# Side-chain replacements in a nanobody against a DsrH/TusB family protein

## The starting design

The starting design was a 125-residue nanobody (VHH) modelled against the helices and one strand of a DsrH/TusB family sulfur metabolism protein from an unclassified Psychrosphaera. All structures and outcomes were computed rather than measured, and real binding may differ.

Target sequence: MTTTNSLHILFTSDQWNNVKQLLSSGDKVVFTQDAVYRLPTIKPIDNISFFARELDCSARHIRENEHFEMINDLQWVEFCESANNILSW

Starting nanobody sequence: QVQLVESGGGVVQPGRSLRLSCAASGSGFSILQMGWYRQAPGKQRELVASIVVAGGSTNYADSVKGRFTISRDNSKNTMYLQMNSLKPEDTAVYYCYALVSFRSTGPPAYARLYWGQGTQVTVSS

Predicted structure:
């Protein structure tokens, strides 16, 4: 059983400040599409896990850093299955 | 409220083709991503192909690249999997899935993952 209450999926770069207002301990945040452009400047938040869809990063030349983990579409579906709530931004 | 209905499975000889369809029915939702998993008896599920609706980004398992093509008909909320050059190892139950978001006045919108019931594909002499 997962401990994650909500999965936040971001599709654009402009929503991160709004997402931060809704985060709870154990939440996961996945950056997709143009939202991946936010990742070079992202800072760690305690008890929040950051992820990026691998294909979106590759297409936009976003390199890994220590603050997030790239995920493939299998992991993506597993996150969606295990989340109590999914919020799309 | 959202229902996914697969069709197009069957029994075919190696080297032949099949086209799977997955139609999403219901109202008050938008599709964010769709895709296909398959599961052979005694095996774990594996991703076959997926498509993100915005931008049309696709992903394929290495075992099907060059043989399978995922596509979507925007006017029908229907996804297709064209399976060419079928092999016995493609034998499995194929499940479609869809990540959908529900109508909202603005971000955020609630989303949910739905699965179909599965359609059998058997590739055998």
């Amino acid at each position: 059983m997962t401990t994650t209450n909500s999965l936040h999926i971001l599709f654009t770069s402009d929503q991160w400040n709004n997402v931060k207002q809704l985060l709870s301990s154990g939440d996961k945040v996945v950056f997709t599409q143009d939202a991946v452009y936010r990742l070079p400047t992202i800072k760690p938040i305690d008890n929040i896990s950051f992820f990026a869809r691998e294909l979106d990063c590759s297409a936009r030349h976003i390199r890994e850093n220590e603050h997030f983990e790239m995920i493939n579409d299998l992991q993506w579906v597993e996150f969606c299955e295990s989340a109590n709530n999914i919020l799309s931004w | 409220q959202v229902q996914l209905v697969e069709s197009g499975g069957g029994v075919v000889q190696p080297g032949r083709s099949l086209r799977l369809s997955c139609a999403a029915s219901g109202s008050g939702f938008s599709i964010l991503q769709m895709g296909w998993y398959r599961q052979a008896p005694g095996k774990q599920r594996e991703l076959v192909a997926s498509i993100v609706v915005a931008g049309g980004s696709t992903n394929y398992a290495d075992s099907v690249k060059g043989r399978f093509t995922i596509s979507r008909d925007n006017s029908k909320n229907t996804m297709y999997l064209q399976m060419n050059s079928l092999k016995p190892e493609d034998t499995a139950v194929y499940y479609c899935y869809a990540l959908v978001s529900f109508r909202s006045t603005g971000p955020p919108a609630y989303a949910r993952l739905y699965w179909g019931q599965g359609t059998q594909v058997t590739v055998s002499s």

Numbering is sequential along each chain and follows no antibody scheme. In CDR3, Ala109 and Ala111 formed backbone hydrogen bonds with target Ser88 and Ile86, while Pro107, Pro108 and Tyr110 covered target Leu87 and Trp89. Binder Leu99, Leu113 and Trp115 lay against the target helix spanning Trp76 to Glu81, and framework Arg45 paired with that glutamate. In CDR1, Leu32 rested on target Phe11.

Each variant was compared with the parent sequence, the best design at that point.

## P108M and L113P

All told, the P108M/L113P variant was predicted to bind more weakly. Binder Met108 kept the proline's contacts with target Leu87 and Trp89. Binder Leu113 had rested on target Cys80 and Glu81, whereas proline only grazed Cys80 and Ile86, and the framework salt bridge to Glu81 disappeared. Poorer coverage of the helix may explain the result.

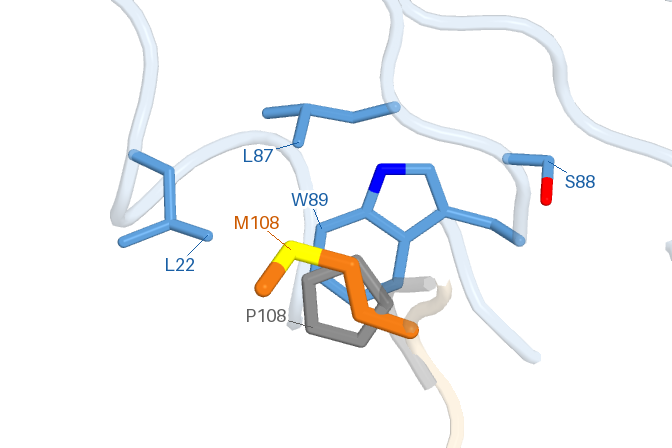
P108M is shown with the old side chain in gray, the new one in orange, and target Leu22, Leu87, Ser88 and Trp89 in blue. Each close-up shows one of several predicted models, with close polar atoms joined by dashes; the discussion ignores those that don't recur across predictions.

## G55R and A111V

When introduced together, G55R and A111V improved predicted binding. In CDR2, Gly55 had lacked a steady partner, but arginine formed a salt bridge with target Asp34. Binder Val111 kept the backbone bond and packing with target Ile86 and also reached Ser88. Contacts around target Asp73 shifted too, so the source of the gain was unresolved. Both replacements entered the parent sequence.

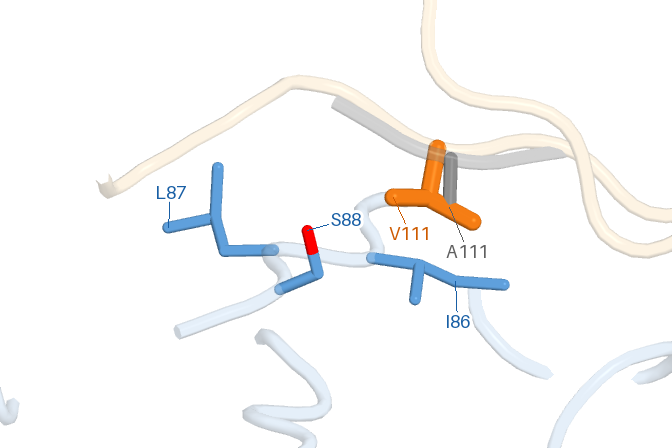
A111V is shown beside target Ile86, Leu87 and Ser88.

## S57Y and P108W

In this binder, S57Y with P108W was a predicted setback. Binder Ser57 had hydrogen-bonded to target Gln33, whereas tyrosine leaned on target Leu55. Binder Trp108 met the same target residues as proline: Leu22, Leu87 and Trp89. A polar contact was thus lost, and the much larger ring at 108 found no additional partner.

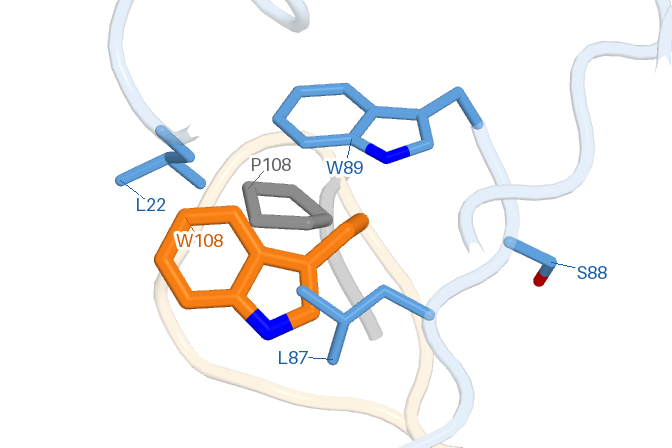
P108W is shown with target Leu22, Leu87 and Trp89.

## L32M and A109K

The L32M/A109K variant was expected to bind more weakly. Binder Met32 still lay on target Phe11, and binder Lys109 kept the backbone bond to target Ser88. These unchanged contacts did not explain the decline, although CDR2 residues Val52 and Ser57 both lost hold of target Gln33.

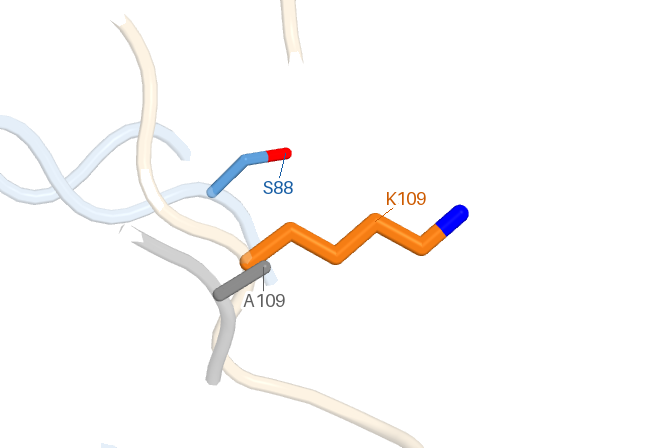
A109K is shown next to target Ser88.

## R55S and Y110Q

Together, R55S and Y110Q impaired modelled binding. The short, neutral Ser55 of the binder lost the salt bridge to target Asp34. Binder Gln110 hydrogen-bonded to target Asn85, where tyrosine had brushed Ile86 and Leu87. The new bond apparently did not offset the losses, which included the bond from binder Ser57 to target Gln33.

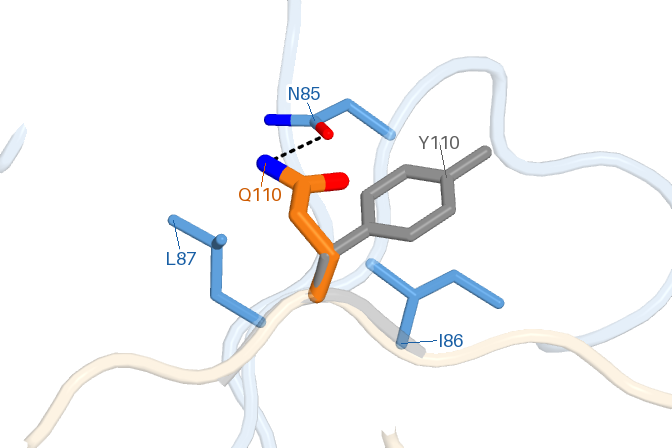
Y110Q is shown with target Asn85, Ile86 and Leu87.

## L32P and L99W

L32P with L99W was a large setback for predicted binding. The binder's leucines had contacted target Phe11 and Trp76, respectively, but the variant could not be placed reliably on the target. Proline may have distorted CDR1, or tryptophan may have crowded the interface.

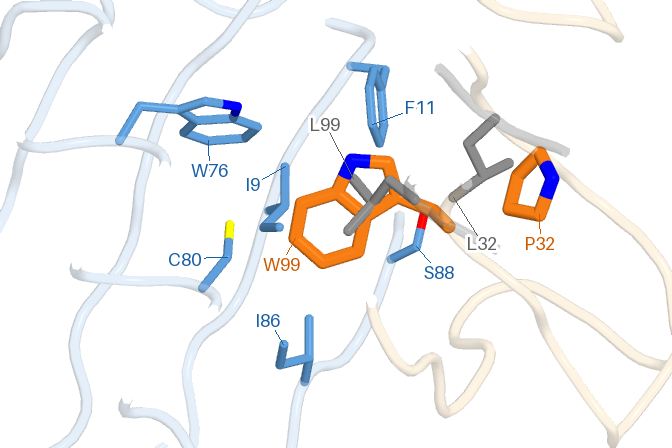
L99W and L32P are shown with target residues including Phe11, Trp76 and Cys80.

## V52Y and A54P

Overall, the V52Y/A54P variant was predicted to bind more strongly. In CDR2, Val52 had touched only target Gln33, while tyrosine also reached Phe11, plausibly because its ring could span both loop residues. Binder position 54 made no lasting contact before or after, although proline may have stiffened CDR2. Both replacements were carried forward.

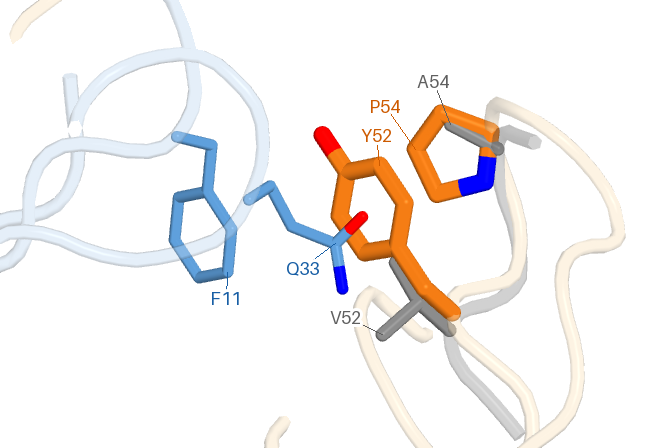
V52Y and A54P are shown with target Phe11 and Gln33.

## Y52M and P108N

When introduced into the parent sequence, Y52M and P108N greatly impaired computed binding. Binder Met52 left target Phe11 and Gln33 for Arg53. Binder Asn108 retained target Trp89 but lost Leu22 and Leu87, nonpolar neighbours probably ill suited to an amide. Binder Arg55 also came near target Arg60, a potentially repulsive pairing.

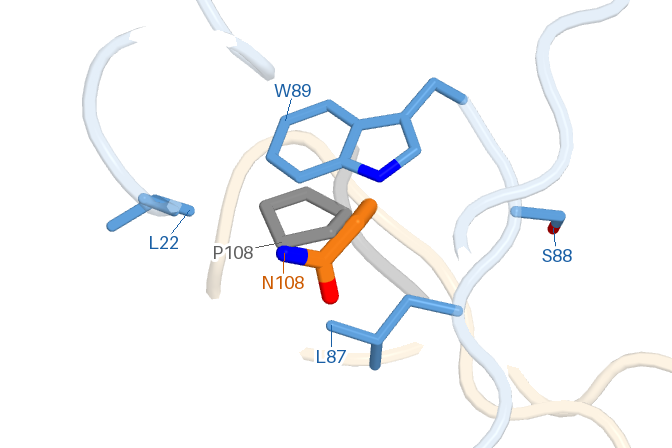
P108N is shown with target Leu22, Leu87 and Trp89.

## Q33E and V111A

Q33E with V111A was an improvement for predicted binding. In CDR1, Glu33 preserved the glutamine's hydrogen bond to target Trp76 and added a salt bridge to target Arg53. Restoring binder Ala111 gave up packing against target Ser88 but kept the backbone bond to Ile86. A complementary charge on a similarly shaped side chain was a plausible cause, though not tested alone. Both replacements joined the parent sequence.

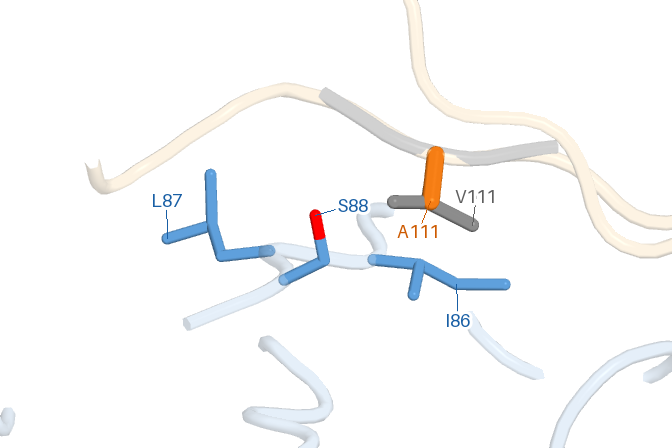
V111A is shown beside target Ile86, Leu87 and Ser88.

## L32S and L99F

All told, the L32S/L99F variant was predicted to bind about as well as the parent sequence, and it was not adopted. Binder Leu99 had contacted target Trp76, whereas phenylalanine also reached Ile9, Phe11, Cys80, Ile86 and Ser88. Binder Ser32 stayed on target Phe11, but binder Glu33 lost its hydrogen bond to target Trp76. Gains and losses may have cancelled.

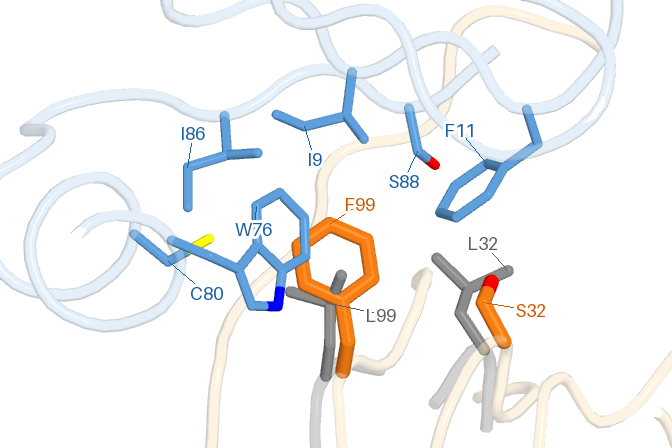
L99F and L32S are shown with target Ile9, Phe11, Trp76, Cys80, Ile86 and Ser88.

## R55G and P107L

R55G and P107L together had little effect on modelled binding and were not kept. Binder Leu107 covered target Gln15 and Trp89 as proline had. Binder Gly55 gave up the salt bridge to target Asp34, while binder Tyr52 gained hydrogen bonds to target Arg53 and Asp56. The bridge was therefore probably either modest in value or compensated.

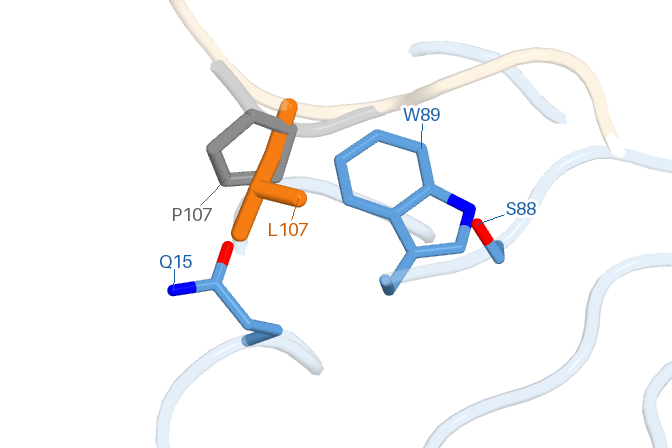
P107L is shown with target Gln15, Ser88 and Trp89.

## L32P and P107E

Introduced into this binder, L32P with P107E was a major predicted setback. Binder Pro32 still touched target Phe11, but binder Glu107 lost the proline's contacts with target Gln15 and Trp89. A carboxylate was probably a poor cover for the indole ring, although backbone strain in CDR1 could also have contributed.

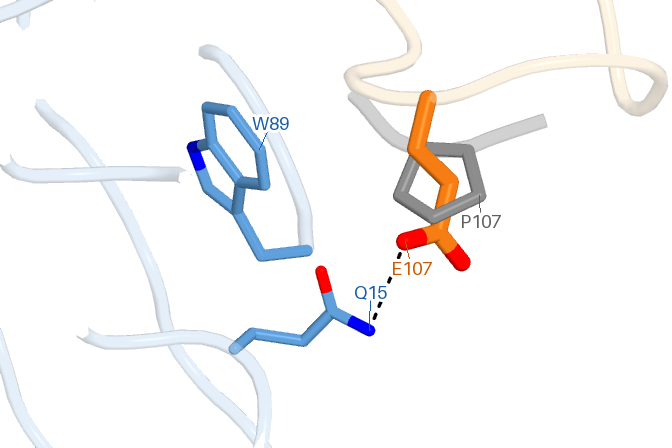
P107E is shown with target Gln15 and Trp89.

## Y52Q and Y110W

The Y52Q/Y110W variant was computed to bind more weakly. Binder Gln52 traded packing on target Phe11 and Gln33 for a hydrogen bond to Asp56. Binder Trp110 kept target Leu87 and added Asn85. As in the variant carrying Y52M, loss of the aromatic contact with Phe11 may have outweighed the new interactions.

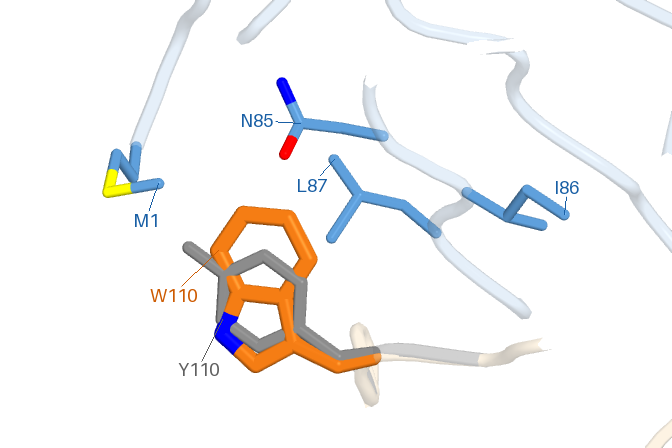
Y110W is shown with target Met1, Asn85, Ile86 and Leu87.

## Y110F and L113W

Y110F and L113W left predicted binding essentially unchanged, and the parent sequence was retained. Binder Phe110 lay on target Leu87 as tyrosine had, suggesting that the hydroxyl mattered little. Binder Trp113 added target Trp76 to the leucine's partners, Val77 and Cys80. The helix seemed to accommodate the larger group without rewarding it.

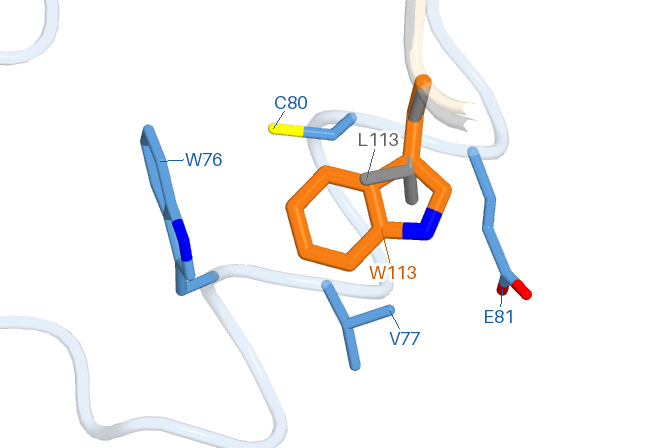
L113W is shown with target Trp76, Val77, Cys80 and Glu81.

## Y110I and L113D

Y110I with L113D was a severe setback for computed binding. No dependable arrangement of the complex emerged, so the new contacts were unknown. Binder Tyr110 had covered target Leu87, and binder Leu113 target Val77 and Cys80. Burying a charge against that nonpolar helix patch would probably be costly, but a role for the isoleucine was not excluded.

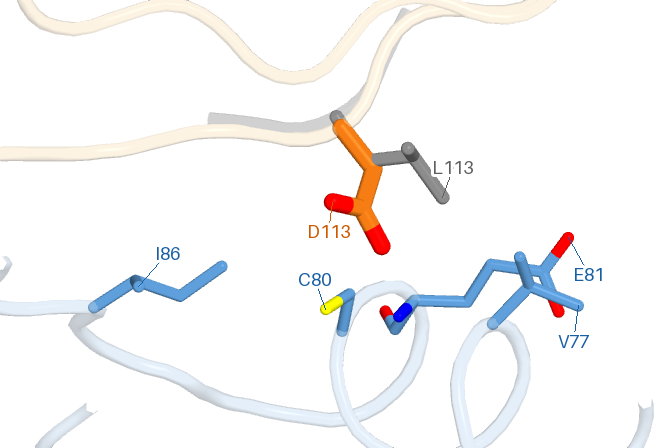
L113D is shown near target Val77, Cys80, Glu81 and Ile86, with the variant superimposed on the earlier design's pose.

## L99P and L113F

The L99P/L113F variant was predicted to bind far more weakly. Binder Pro99 lost the leucine's contact with target Trp76, whereas binder Phe113 kept target Val77 and Cys80 and added Glu81. Because tryptophan had been tolerated at 113, the proline, which also removed a backbone hydrogen-bond donor, was the likelier cause.

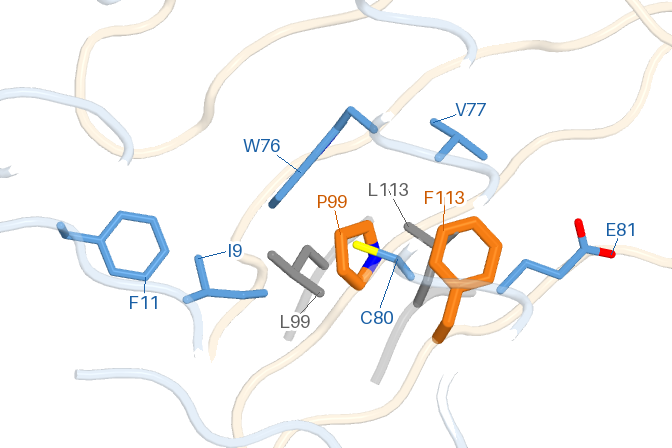
L113F and L99P are shown with target residues including Trp76, Val77, Cys80 and Glu81.

## R55N and Y110D

When introduced together, R55N and Y110D had no appreciable effect on expected binding and were not adopted. Binder Asn55 exchanged the salt bridge to target Asp34 for a hydrogen bond to target Gln33. Binder Asp110 only skimmed target Ile86 and Leu87. Both positions appeared tolerant, and the contacts did not clearly explain why the similar R55S/Y110Q pair had fared worse in an earlier background.

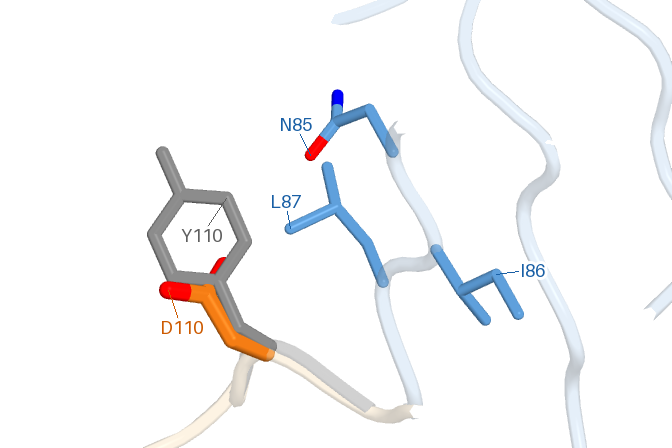
Y110D is shown with target Asn85, Ile86 and Leu87.

## Y52N and P107E

Y52N with P107E was a large predicted setback. Binder Asn52 retained target Gln33 but no longer reached Phe11. Binder Glu107 lost target Trp89 and scarcely met Gln15. Each replacement removed a contact with an aromatic target residue, and either could have contributed.

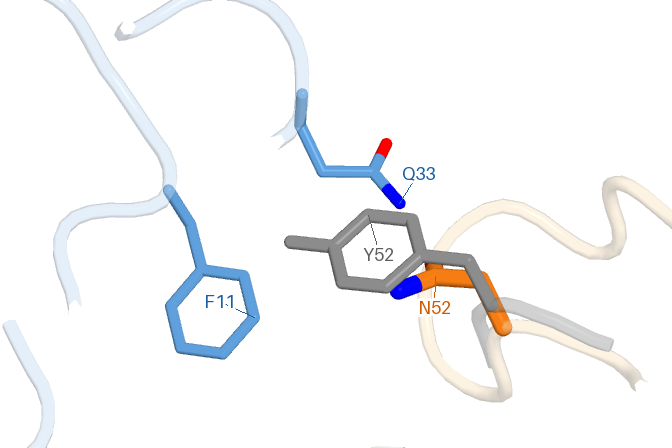
Y52N is shown with target Phe11 and Gln33.

## N59V and Y110F

On balance, the N59V/Y110F variant was predicted to bind much like the parent sequence, and it was not kept. Binder Val59 rested on target Leu55 as asparagine had, and binder Phe110 stayed on target Leu87. Neither contact appeared to need the polar group that was removed.

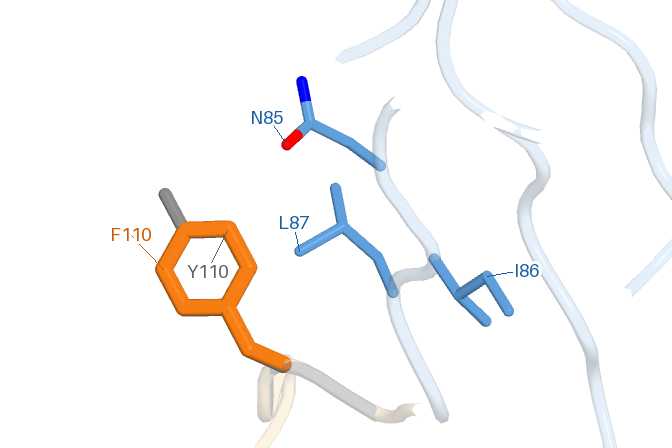
Y110F is shown with target Asn85, Ile86 and Leu87.

## The final design

The best design carried Q33E, V52Y, A54P and G55R, with position 111 returned to alanine. It was predicted to bind far better than the starting design, and its interface was modelled with confidence.

Final nanobody sequence: QVQLVESGGGVVQPGRSLRLSCAASGSGFSILEMGWYRQAPGKQRELVASIYVPRGSTNYADSVKGRFTISRDNSKNTMYLQMNSLKPEDTAVYYCYALVSFRSTGPPAYARLYWGQGTQVTVSS

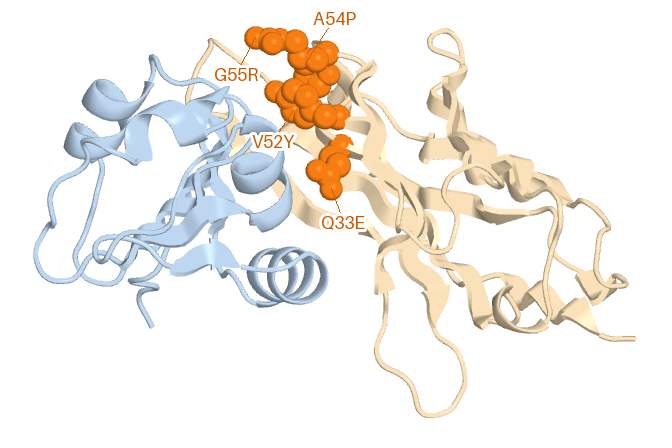
The whole final complex is shown with the target in pale blue, the binder in pale orange, and side chains that differ from the start as orange spheres.

## What the predictions favored

Because replacements came in pairs, preferences at single positions remained inferences. The predictions favored a CDR3 whose backbone at 109 and 111 paired with target Ser88 and Ile86, with proline or leucine at 107 and proline at 108 covering target Trp89. The target helix bearing Trp76, Val77 and Cys80 suited hydrophobic binder residues: leucine or phenylalanine at 99, and leucine or tryptophan at 113. Framework Tyr37, Arg45 and Trp115 supported these contacts.

Around that core, the predictions favored binder Tyr52 against target Phe11 and binder Glu33 opposite target Arg53. Binder Arg55 complemented target Asp34 but could be replaced, and binder position 110 accepted both phenylalanine and aspartate. Disfavored variants included those with proline at binder position 32, 99 or 113, an acidic residue at 107 or 113, or a replacement for Tyr52 or Pro108. Added bulk in CDR3 did not reliably improve predicted binding, even when it reached more of the target.